The target is a NIPSNAP domain-containing protein from a marine sediment metagenome, and the sequence shown may be just one domain of it. Its binding site lies mainly on beta strands, where hydrophobic and charged side chains sit close together.

Target sequence: MVVYMLTVWYPFNKAQEVTNIVSKYTTFPDFITKWRVFGTAAGKKGVKSYNLIYVQDDKTAEATAYIVRLQQEFTDAVDGYTYKVEILLSMSDMQKAQAVKL

Starting binder, a 94-residue minibinder: GKSKKRKKLEKLEKKFEKVEEKFEDFLESKDEDEAEEVFEMLLDMFREMSSGGKHAFVFYFDRGPDNLPEDVEDLYIVMRFMLEDFAEEVEEEE

Modelled complex:
Amino acid sequence: MVVYMLTVWYPFNKAQEVTNIVSKYTTFPDFITKWRVFGTAAGKKGVKSYNLIYVQDDKTAEATAYIVRLQQEFTDAVDGYTYKVEILLSMSDMQKAQAVKL
Amino acid sequence: GKSKKRKKLEKLEKKFEKVEEKFEDFLESKDEDEAEEVFEMLLDMFREMSSGGKHAFVFYFDRGPDNLPEDVEDLYIVMRFMLEDFAEEVEEEE
Repeated sequence: MVVYMLTVWYPFNKAQEVTNIVSKYTTFPDFITKWRVFGTAAGKKGVKSYNLIYVQDDKTAEATAYIVRLQQEFTDAVDGYTYKVEILLSMSDMQKAQAVKL
Repeated sequence: GKSKKRKKLEKLEKKFEKVEEKFEDFLESKDEDEAEEVFEMLLDMFREMSSGGKHAFVFYFDRGPDNLPEDVEDLYIVMRFMLEDFAEEVEEEE
């Protein structure tokens, strides 16, 4: 299992526009097994959301392409929308890595 | 001395060290009681992060069935990111 962190920023006054686009996406490709959204209010800077996206092993190329393509739709449609995509190790992977001798 | 934000960050980091220890125990055991303990510790940290300021509701939206072990792992990851972001904010102000 591969985990992505998608971090998203957009102005408060664009929240409805973002929601309208989100509502069109009720399903994802089979290689995306979970997508959880944790929204926060970042003071005067607008909304910041942390998105945990779980992807099947060996599907990182497809998942990255899909996630970036989807984020480009938001970026094109919503002024002030920006994002960052990061691949995370699972806790299990981090424990395995800590066991590796250097 | 230290700024109000720096003191809050240090308090949260100490709490998170304890959370990490309990989280490692949970990952090894997969015990539901340990998951509940870590979950409550994380909720306490989220409340602490919101106190005294204009931060930051954590809204939890899920696609798929909930279960306590998965909820704990997701909250742990998000708390790590939020603490890292807070630490960067503190350093930029200093």

Initially, the binder's third helix lies across these strands. Its Leu75, Ile77, Val78, Phe81 and Met82 cover a patch around target Phe38, Tyr50 and Leu52, while its acidic residues pair with target Lys34, Arg36 and Lys48.

All structures and binding changes here are computed predictions, not measurements. Each design edits the parent sequence, meaning the best binder so far. Residues belong to the binder unless marked as the target's.

## Design 1

Problem: What does Glu84Arg, in the third helix, do to binding?

Solution: It is predicted to improve binding. Glu84 has no lasting partner, whereas arginine forms a salt bridge with target Glu86, which probably outweighs the like charge of nearby target Lys84. Elsewhere, Phe57 and Phe59 in the binder's strand gain backbone hydrogen bonds to target Gly39 and Val37. This design becomes the parent sequence.

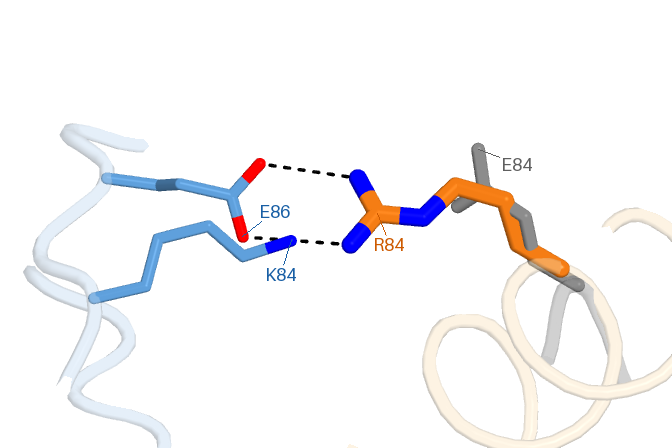
Glu84Arg beside target Lys84 and Glu86, with the old side chain gray, the new one orange and target residues blue. These views use one predicted model apiece and draw its polar contacts as dashes; some don't hold up in repeat predictions, and the text doesn't count them.

## Design 2

Problem: How does Ser51Lys + Phe61Tyr + Glu70Gln, spanning two loops and the third helix, fare?

Solution: It is predicted to be neutral, and the parent sequence stays. Lys51 loses serine's hydrogen bond to the backbone of target Gly43. Phe61 lies against target Val22, Phe28 and Trp35, but tyrosine only grazes the tryptophan. Gln70 trades a salt bridge with target Lys34 for a hydrogen bond to target Tyr54. The contacts do not explain why these losses cost so little.

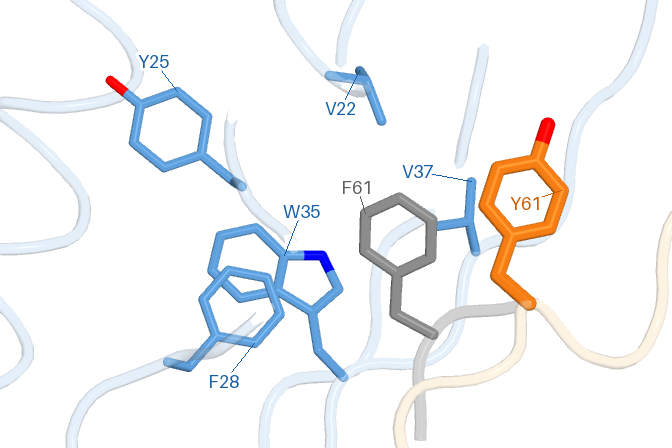
Phe61Tyr near target Val22, Phe28 and Trp35.

## Design 3

Problem: What happens when Phe61Gly alone removes that loop side chain?

Solution: Predicted binding is about unchanged, so the edit is not kept. Glycine gives up both the ring's hydrophobic contacts and the backbone hydrogen bond to target Trp35. Evidently, this parent sequence does not depend on a ring at position 61.

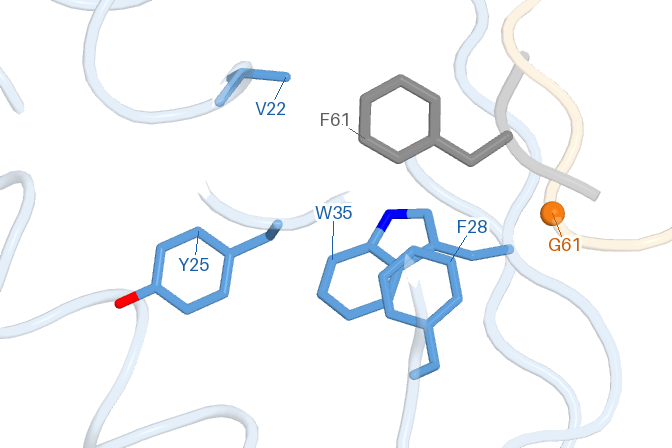
Phe61Gly near target Val22, Phe28 and Trp35.

## Design 4

Problem: What comes of Phe57Tyr + Asp62Glu + Asp74Leu, in the strand, the following loop and the third helix?

Solution: The set is predicted to impair binding severely and is dropped. The binder cannot be placed reliably, so its new contacts are unknown. In the parent sequence, Phe57 meets target Gly39, Asp62 touches target Lys34, and Asp74 bonds with target Lys34, Arg36 and Tyr54. Leucine can make none of aspartate's polar bonds, making it a plausible but unproven culprit.

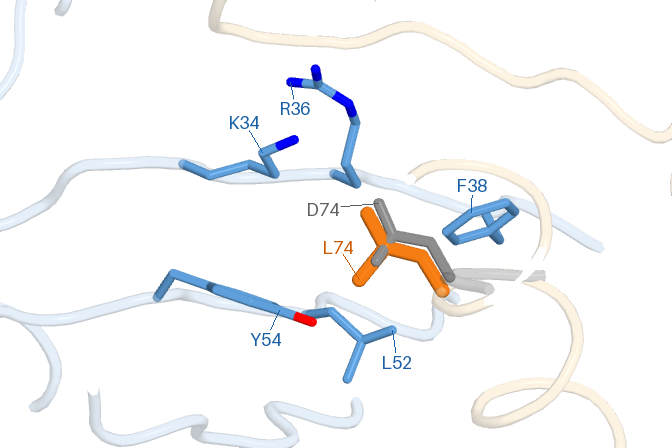
Asp74Leu with target Lys34, Arg36, Phe38, Leu52 and Tyr54.

## Design 5

Problem: Does the loop edit and helix pair Phe61Met + Val78Leu + Asp85Ala help or hurt?

Solution: It is expected to hurt greatly and is discarded. The binder shifts, and Met61 finds no stable partner. Leu78 keeps valine's contacts with target Phe38 and Tyr50 but loses target Leu52. Ala85 forfeits a salt bridge to target Lys48 and a hydrogen bond to target Tyr50. Since position 61 tolerates glycine, the helix edits are the likelier causes.

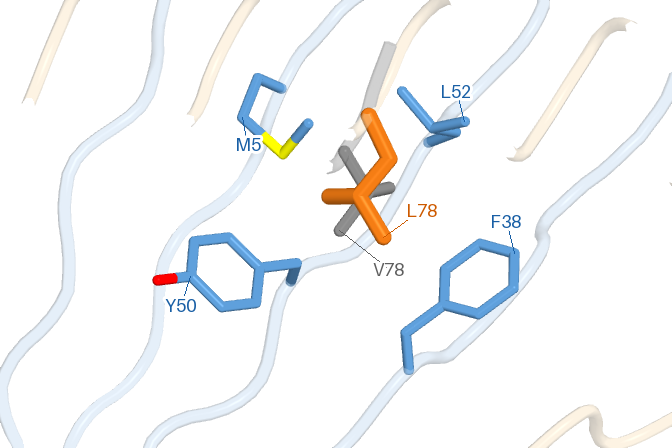
Val78Leu among target Met5, Phe38, Tyr50 and Leu52.

## Design 6

Problem: What follows when Asp71Asn removes a charge from the third helix?

Solution: The edit is predicted to be beneficial and is carried forward. A salt bridge with target Arg36 becomes a hydrogen bond. With Glu70 and Asp74 close by, a neutral amide may ease the crowding of negative charge while still engaging the arginine.

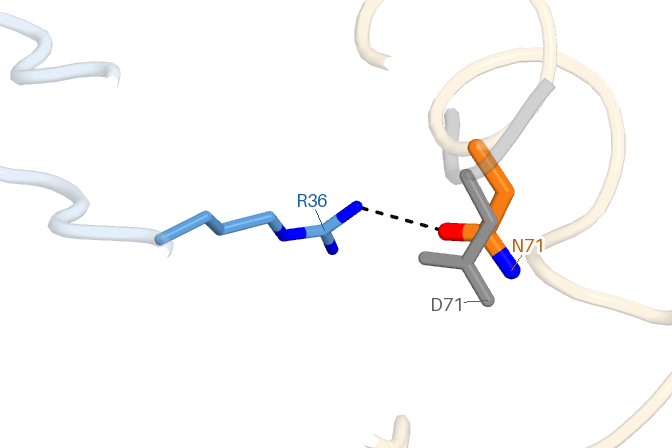
Asp71Asn beside target Arg36.

## Design 7

Problem: How do the strand, loop and helix edits Phe59Leu + Phe61Tyr + Glu70Asp compare with the parent sequence?

Solution: They perform about equally in silico and are not retained. Leu59 loses the backbone hydrogen bond to target Val37, and the shorter Asp70 loses the salt bridge to target Lys34. Phe61 has no persistent contact in this parent sequence, and tyrosine adds little. A new contact between Ile77 and target Met91 may partly compensate.

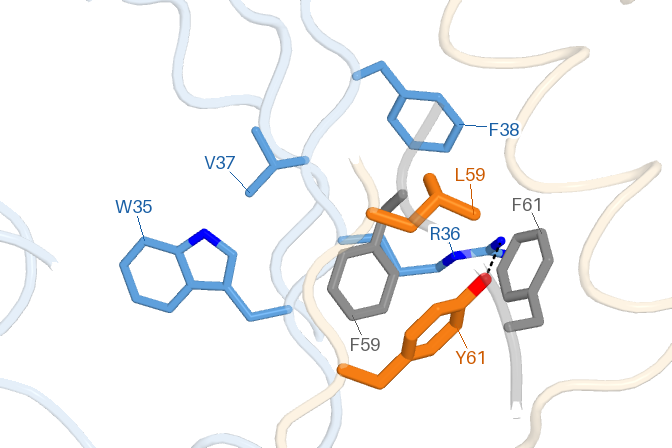
Phe61Tyr and Phe59Leu near target Trp35, Arg36, Val37 and Phe38, with the old binder overlaid on the new pose.

## Design 8

Problem: What is the effect of Ala56Phe + Phe61Ala + Asp66Ile, in the strand and the loop beyond it?

Solution: This design is predicted to bind better and becomes the parent sequence. The binder repositions. Where Ala56 only skims target Gly39, Phe56 rests against it and target Val47, taking over the backbone hydrogen bond from Phe57. The previously unengaged positions 61 and 66 now touch target Phe28 and, lightly, target Arg36. Ser50 and Ser51 gain hydrogen bonds to the backbone of target Ala41. The new ring may anchor this arrangement, though its effect is not isolated.

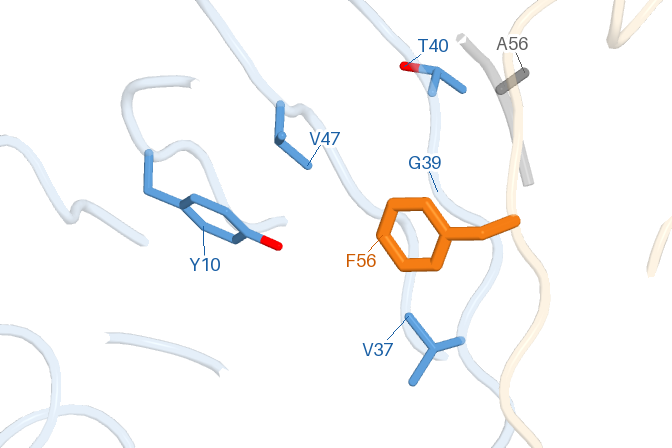
Ala56Phe near target Val37, Gly39 and Val47, with the old binder overlaid on the new pose.

## Design 9

Problem: How does Met49Leu + Phe59Asp + Tyr60Leu, in the second helix, strand and adjoining loop, perform?

Solution: It outperforms the parent sequence in silico and replaces it. Position 49 stays out of contact. Phe59 leans on target Arg36 and Phe38, whereas Asp59 forms a salt bridge with that arginine. Leu60 preserves tyrosine's contacts with target Val22, Phe28, Trp35 and Val37, including the backbone hydrogen bond to the tryptophan. The added charge pair is a likely contributor, although the edits are only tested together.

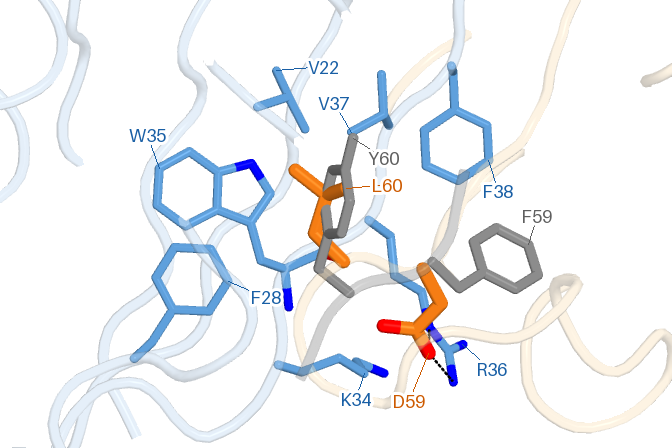
Tyr60Leu and Phe59Asp near target Val22, Phe28, Trp35, Arg36 and Val37.

## Design 10

Problem: What results from Glu24Arg + Ser50Met + Phe57Arg, in the first helix, a loop and the strand?

Solution: The combination is predicted to be strongly deleterious and is set aside. Position 24, previously free, just brushes target Gln95. Met50 still touches target Thr40 but loses the hydrogen bond to target Ala41, and Arg57 largely gives up the ring's contact with target Phe38. The binder shifts, perhaps because both loop and strand lose their hold.

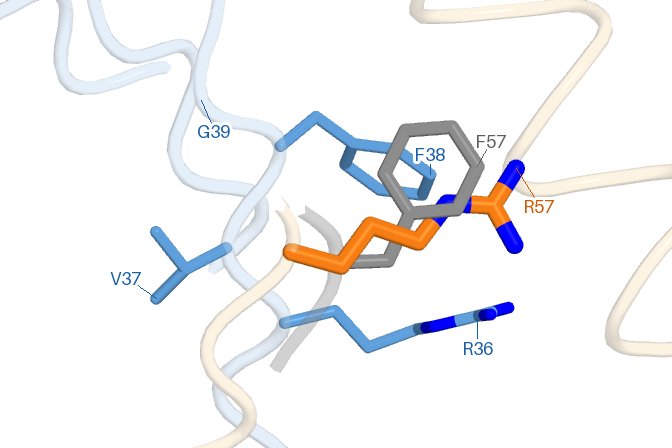
Phe57Arg near target Arg36, Val37, Phe38 and Gly39.

## Design 11

Problem: What happens when Phe57Glu + Val58Gln + Phe81Thr makes two strand residues and a helix residue polar?

Solution: The design is predicted to bind far worse and is not kept. The binder moves, position 57 lets go of target Phe38, and position 58 loses its backbone hydrogen bond to target Val37. Thr81 still meets target Met5 and Tyr50 but, unlike phenylalanine, misses target Leu88. These hydrophobic surfaces probably need nonpolar cover.

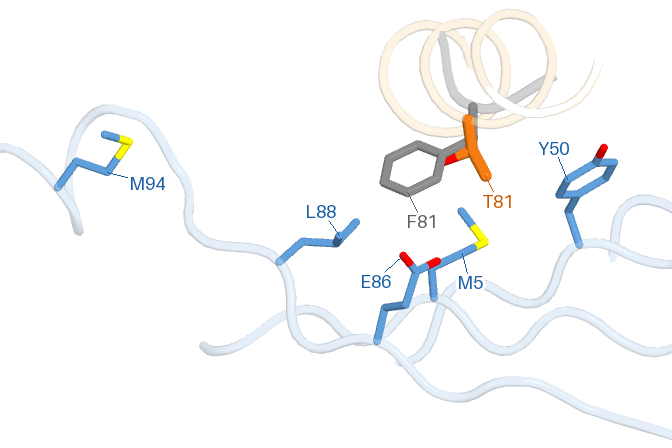
Phe81Thr among target Met5, Tyr50 and Leu88.

## Design 12

Problem: How does binding respond to Phe57Val + Leu60Tyr + Asp74Ser, in the strand, loop and third helix?

Solution: The edits are expected to hurt substantially, so the parent sequence stands. Val57 retains contact with target Phe38, and Tyr60 has the same partners as leucine. Ser74 hydrogen-bonds to target Arg36 and Tyr54 but loses the salt bridge to the arginine and the contact with target Leu52. That makes position 74 the leading suspect.

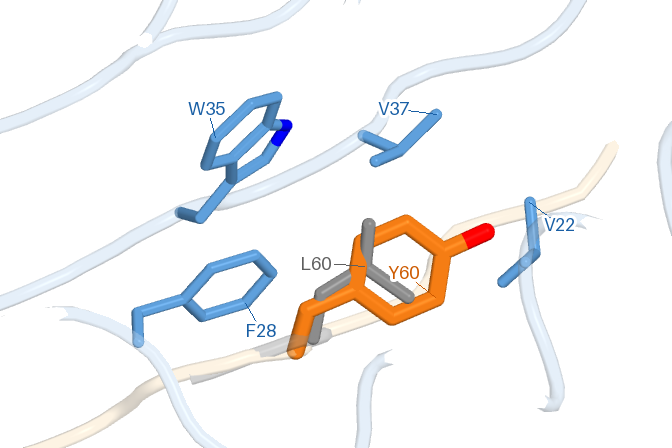
Leu60Tyr among target Val22, Phe28, Trp35 and Val37.

## Design 13

Problem: What does Asp74Tyr do on its own in the third helix?

Solution: It is predicted to impair binding sharply and is discarded. Tyrosine lies against target Arg36, Phe38 and Leu52 and hydrogen-bonds to the target backbone, but aspartate's salt bridge to target Arg36 and hydrogen bond to target Tyr54 disappear. Phe46 and Ser50 also lose contacts. Together with the leucine and serine designs, this suggests that position 74 needs a compact, negatively charged side chain.

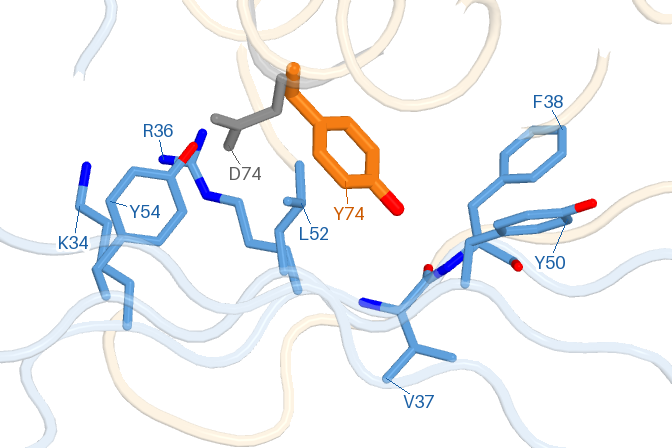
Asp74Tyr among target Arg36, Val37, Phe38, Leu52 and Tyr54.

## Design 14

Problem: How does Phe56Ala + Asp59Phe + Ala61Phe, restoring three starting residues in the strand and loop, fare?

Solution: It underperforms badly in silico and is dropped. The binder shifts, and Ala56 loses the ring's hold on target Val37, Gly39 and Val47. Phe59 touches target Val37 in place of the salt bridge to target Arg36, while position 61 leaves target Lys34. Backbone hydrogen bonds from positions 56 and 58 vanish too, suggesting that side chains help keep the strands paired.

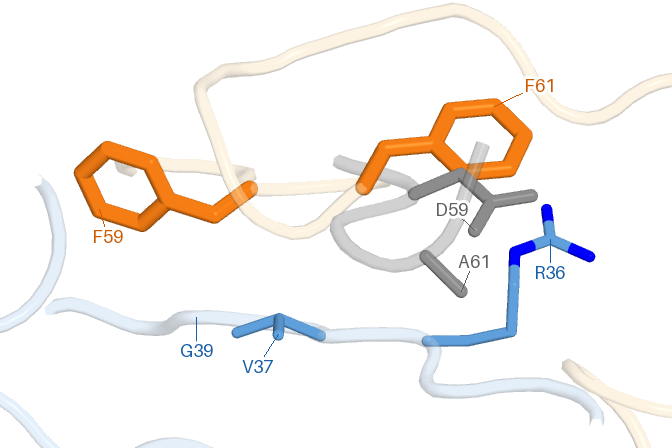
Ala61Phe and Asp59Phe near target Arg36, Val37 and Gly39, with the old binder overlaid on the new pose.

## Design 15

Problem: What follows from Glu20Asp + Phe46Leu + Phe81Trp, one edit in each helix?

Solution: The set is predicted to be neutral, leaving the parent sequence in place. Position 20 remains out of contact. Leu46 keeps target Thr40 but loses target Phe38 and Gly39. Trp81 preserves phenylalanine's hydrophobic contacts and adds a hydrogen bond to target Glu86. Gain and loss may cancel, or neither may matter much.

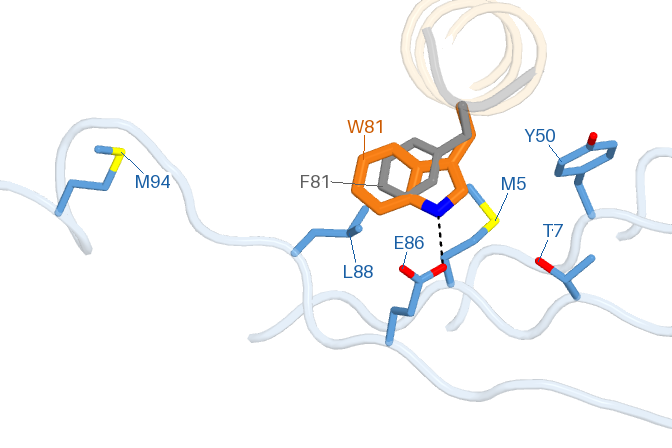
Phe81Trp among target Met5, Tyr50, Glu86 and Leu88.

## Design 16

Problem: What is the effect of Tyr76Asp + Arg80Met + Arg84Gln, all in the third helix?

Solution: It is predicted to be highly deleterious and is not adopted. No dependable binding arrangement emerges. In the parent sequence, Arg80 touches target Gln98, Arg84 pairs with target Glu86, and Tyr76 has no lasting target partner. Losing the salt bridge may contribute, and aspartate could unsettle the helix, but the causes cannot be separated.

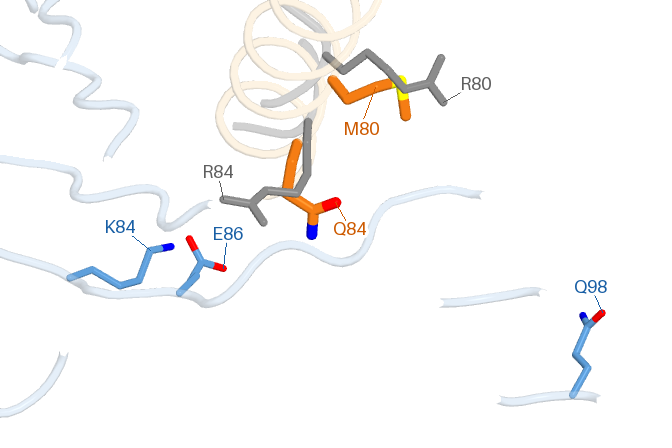
Arg84Gln and Arg80Met with target Lys84, Glu86 and Gln98.

## Design 17

Problem: What does Glu24Phe, in the first helix, do to binding?

Solution: Predicted binding stays much the same, and the edit is not kept. Glutamate has no stable partner, while phenylalanine reaches target Gln95. A ring against a polar side chain outside the main site apparently adds little.

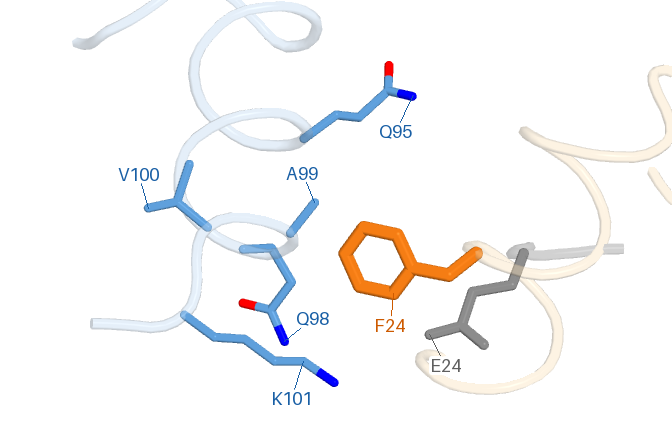
Glu24Phe near target Gln95, Gln98 and Ala99.

## Design 18

Problem: What happens with Ser51Gly, in the loop before the strand?

Solution: It is predicted to bind worse and is set aside. Serine's hydrogen bonds to the backbone of target Ala41 and Gly43 disappear, as does the bond from neighboring Ser50, although Lys54 gains one to target Ala41. Glycine lacks the hydroxyl and probably loosens the loop. Lysine is tolerated here in Design 2, but alongside other edits and before the binder repositions, so serine's value may depend on the pose.

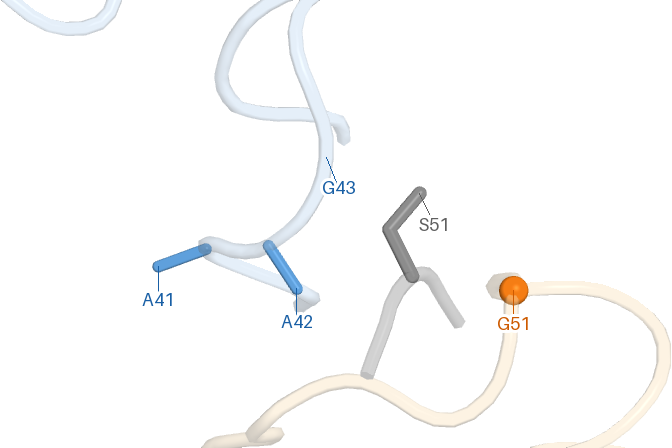
Ser51Gly beside target Ala41, Ala42 and Gly43.

## What the predictions favor

The best binder is Design 9, which carries Met49Leu + Ala56Phe + Phe59Asp + Tyr60Leu + Phe61Ala + Asp66Ile + Asp71Asn + Glu84Arg. It is predicted to bind far better than the starting binder, with a confidently modelled interface.

Final sequence: GKSKKRKKLEKLEKKFEKVEEKFEDFLESKDEDEAEEVFEMLLDMFRELSSGGKHFFVDLADRGPINLPENVEDLYIVMRFMLRDFAEEVEEEE

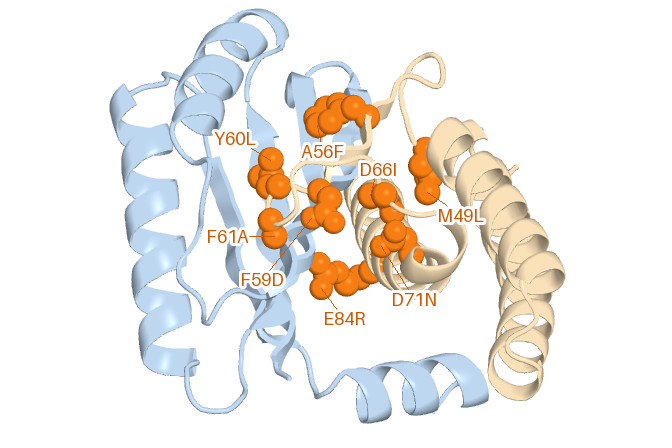
The whole final complex, with the target pale blue, the binder pale orange and side chains that differ from the start as orange spheres.

The predictions favor a helix across the target's hydrophobic patch, with nonpolar residues at 75, 77, 78 and 82 and a large aromatic at 81. Around that patch they favor specific polar partners: Asp74 for target Arg36 and Tyr54, neutral Asn71 for target Arg36, Arg84 for target Glu86 and, less certainly, Asp85 for target Lys48.

They also favor a binder strand paired with the target backbone from Trp35 to Gly39. On evidence from combined edits, this segment suits phenylalanine at 56 and 57, valine at 58, aspartate at 59 and leucine at 60. Serines at 50 and 51 hold the preceding loop against target Ala41 and Gly43.

The clearest things to avoid are replacing Asp74 and placing glycine at 51. Charged residues at 57 and combined edits that remove Phe56, Phe81 or Arg84 also look risky, while a ring at 24 or 61 offers no evident predicted gain.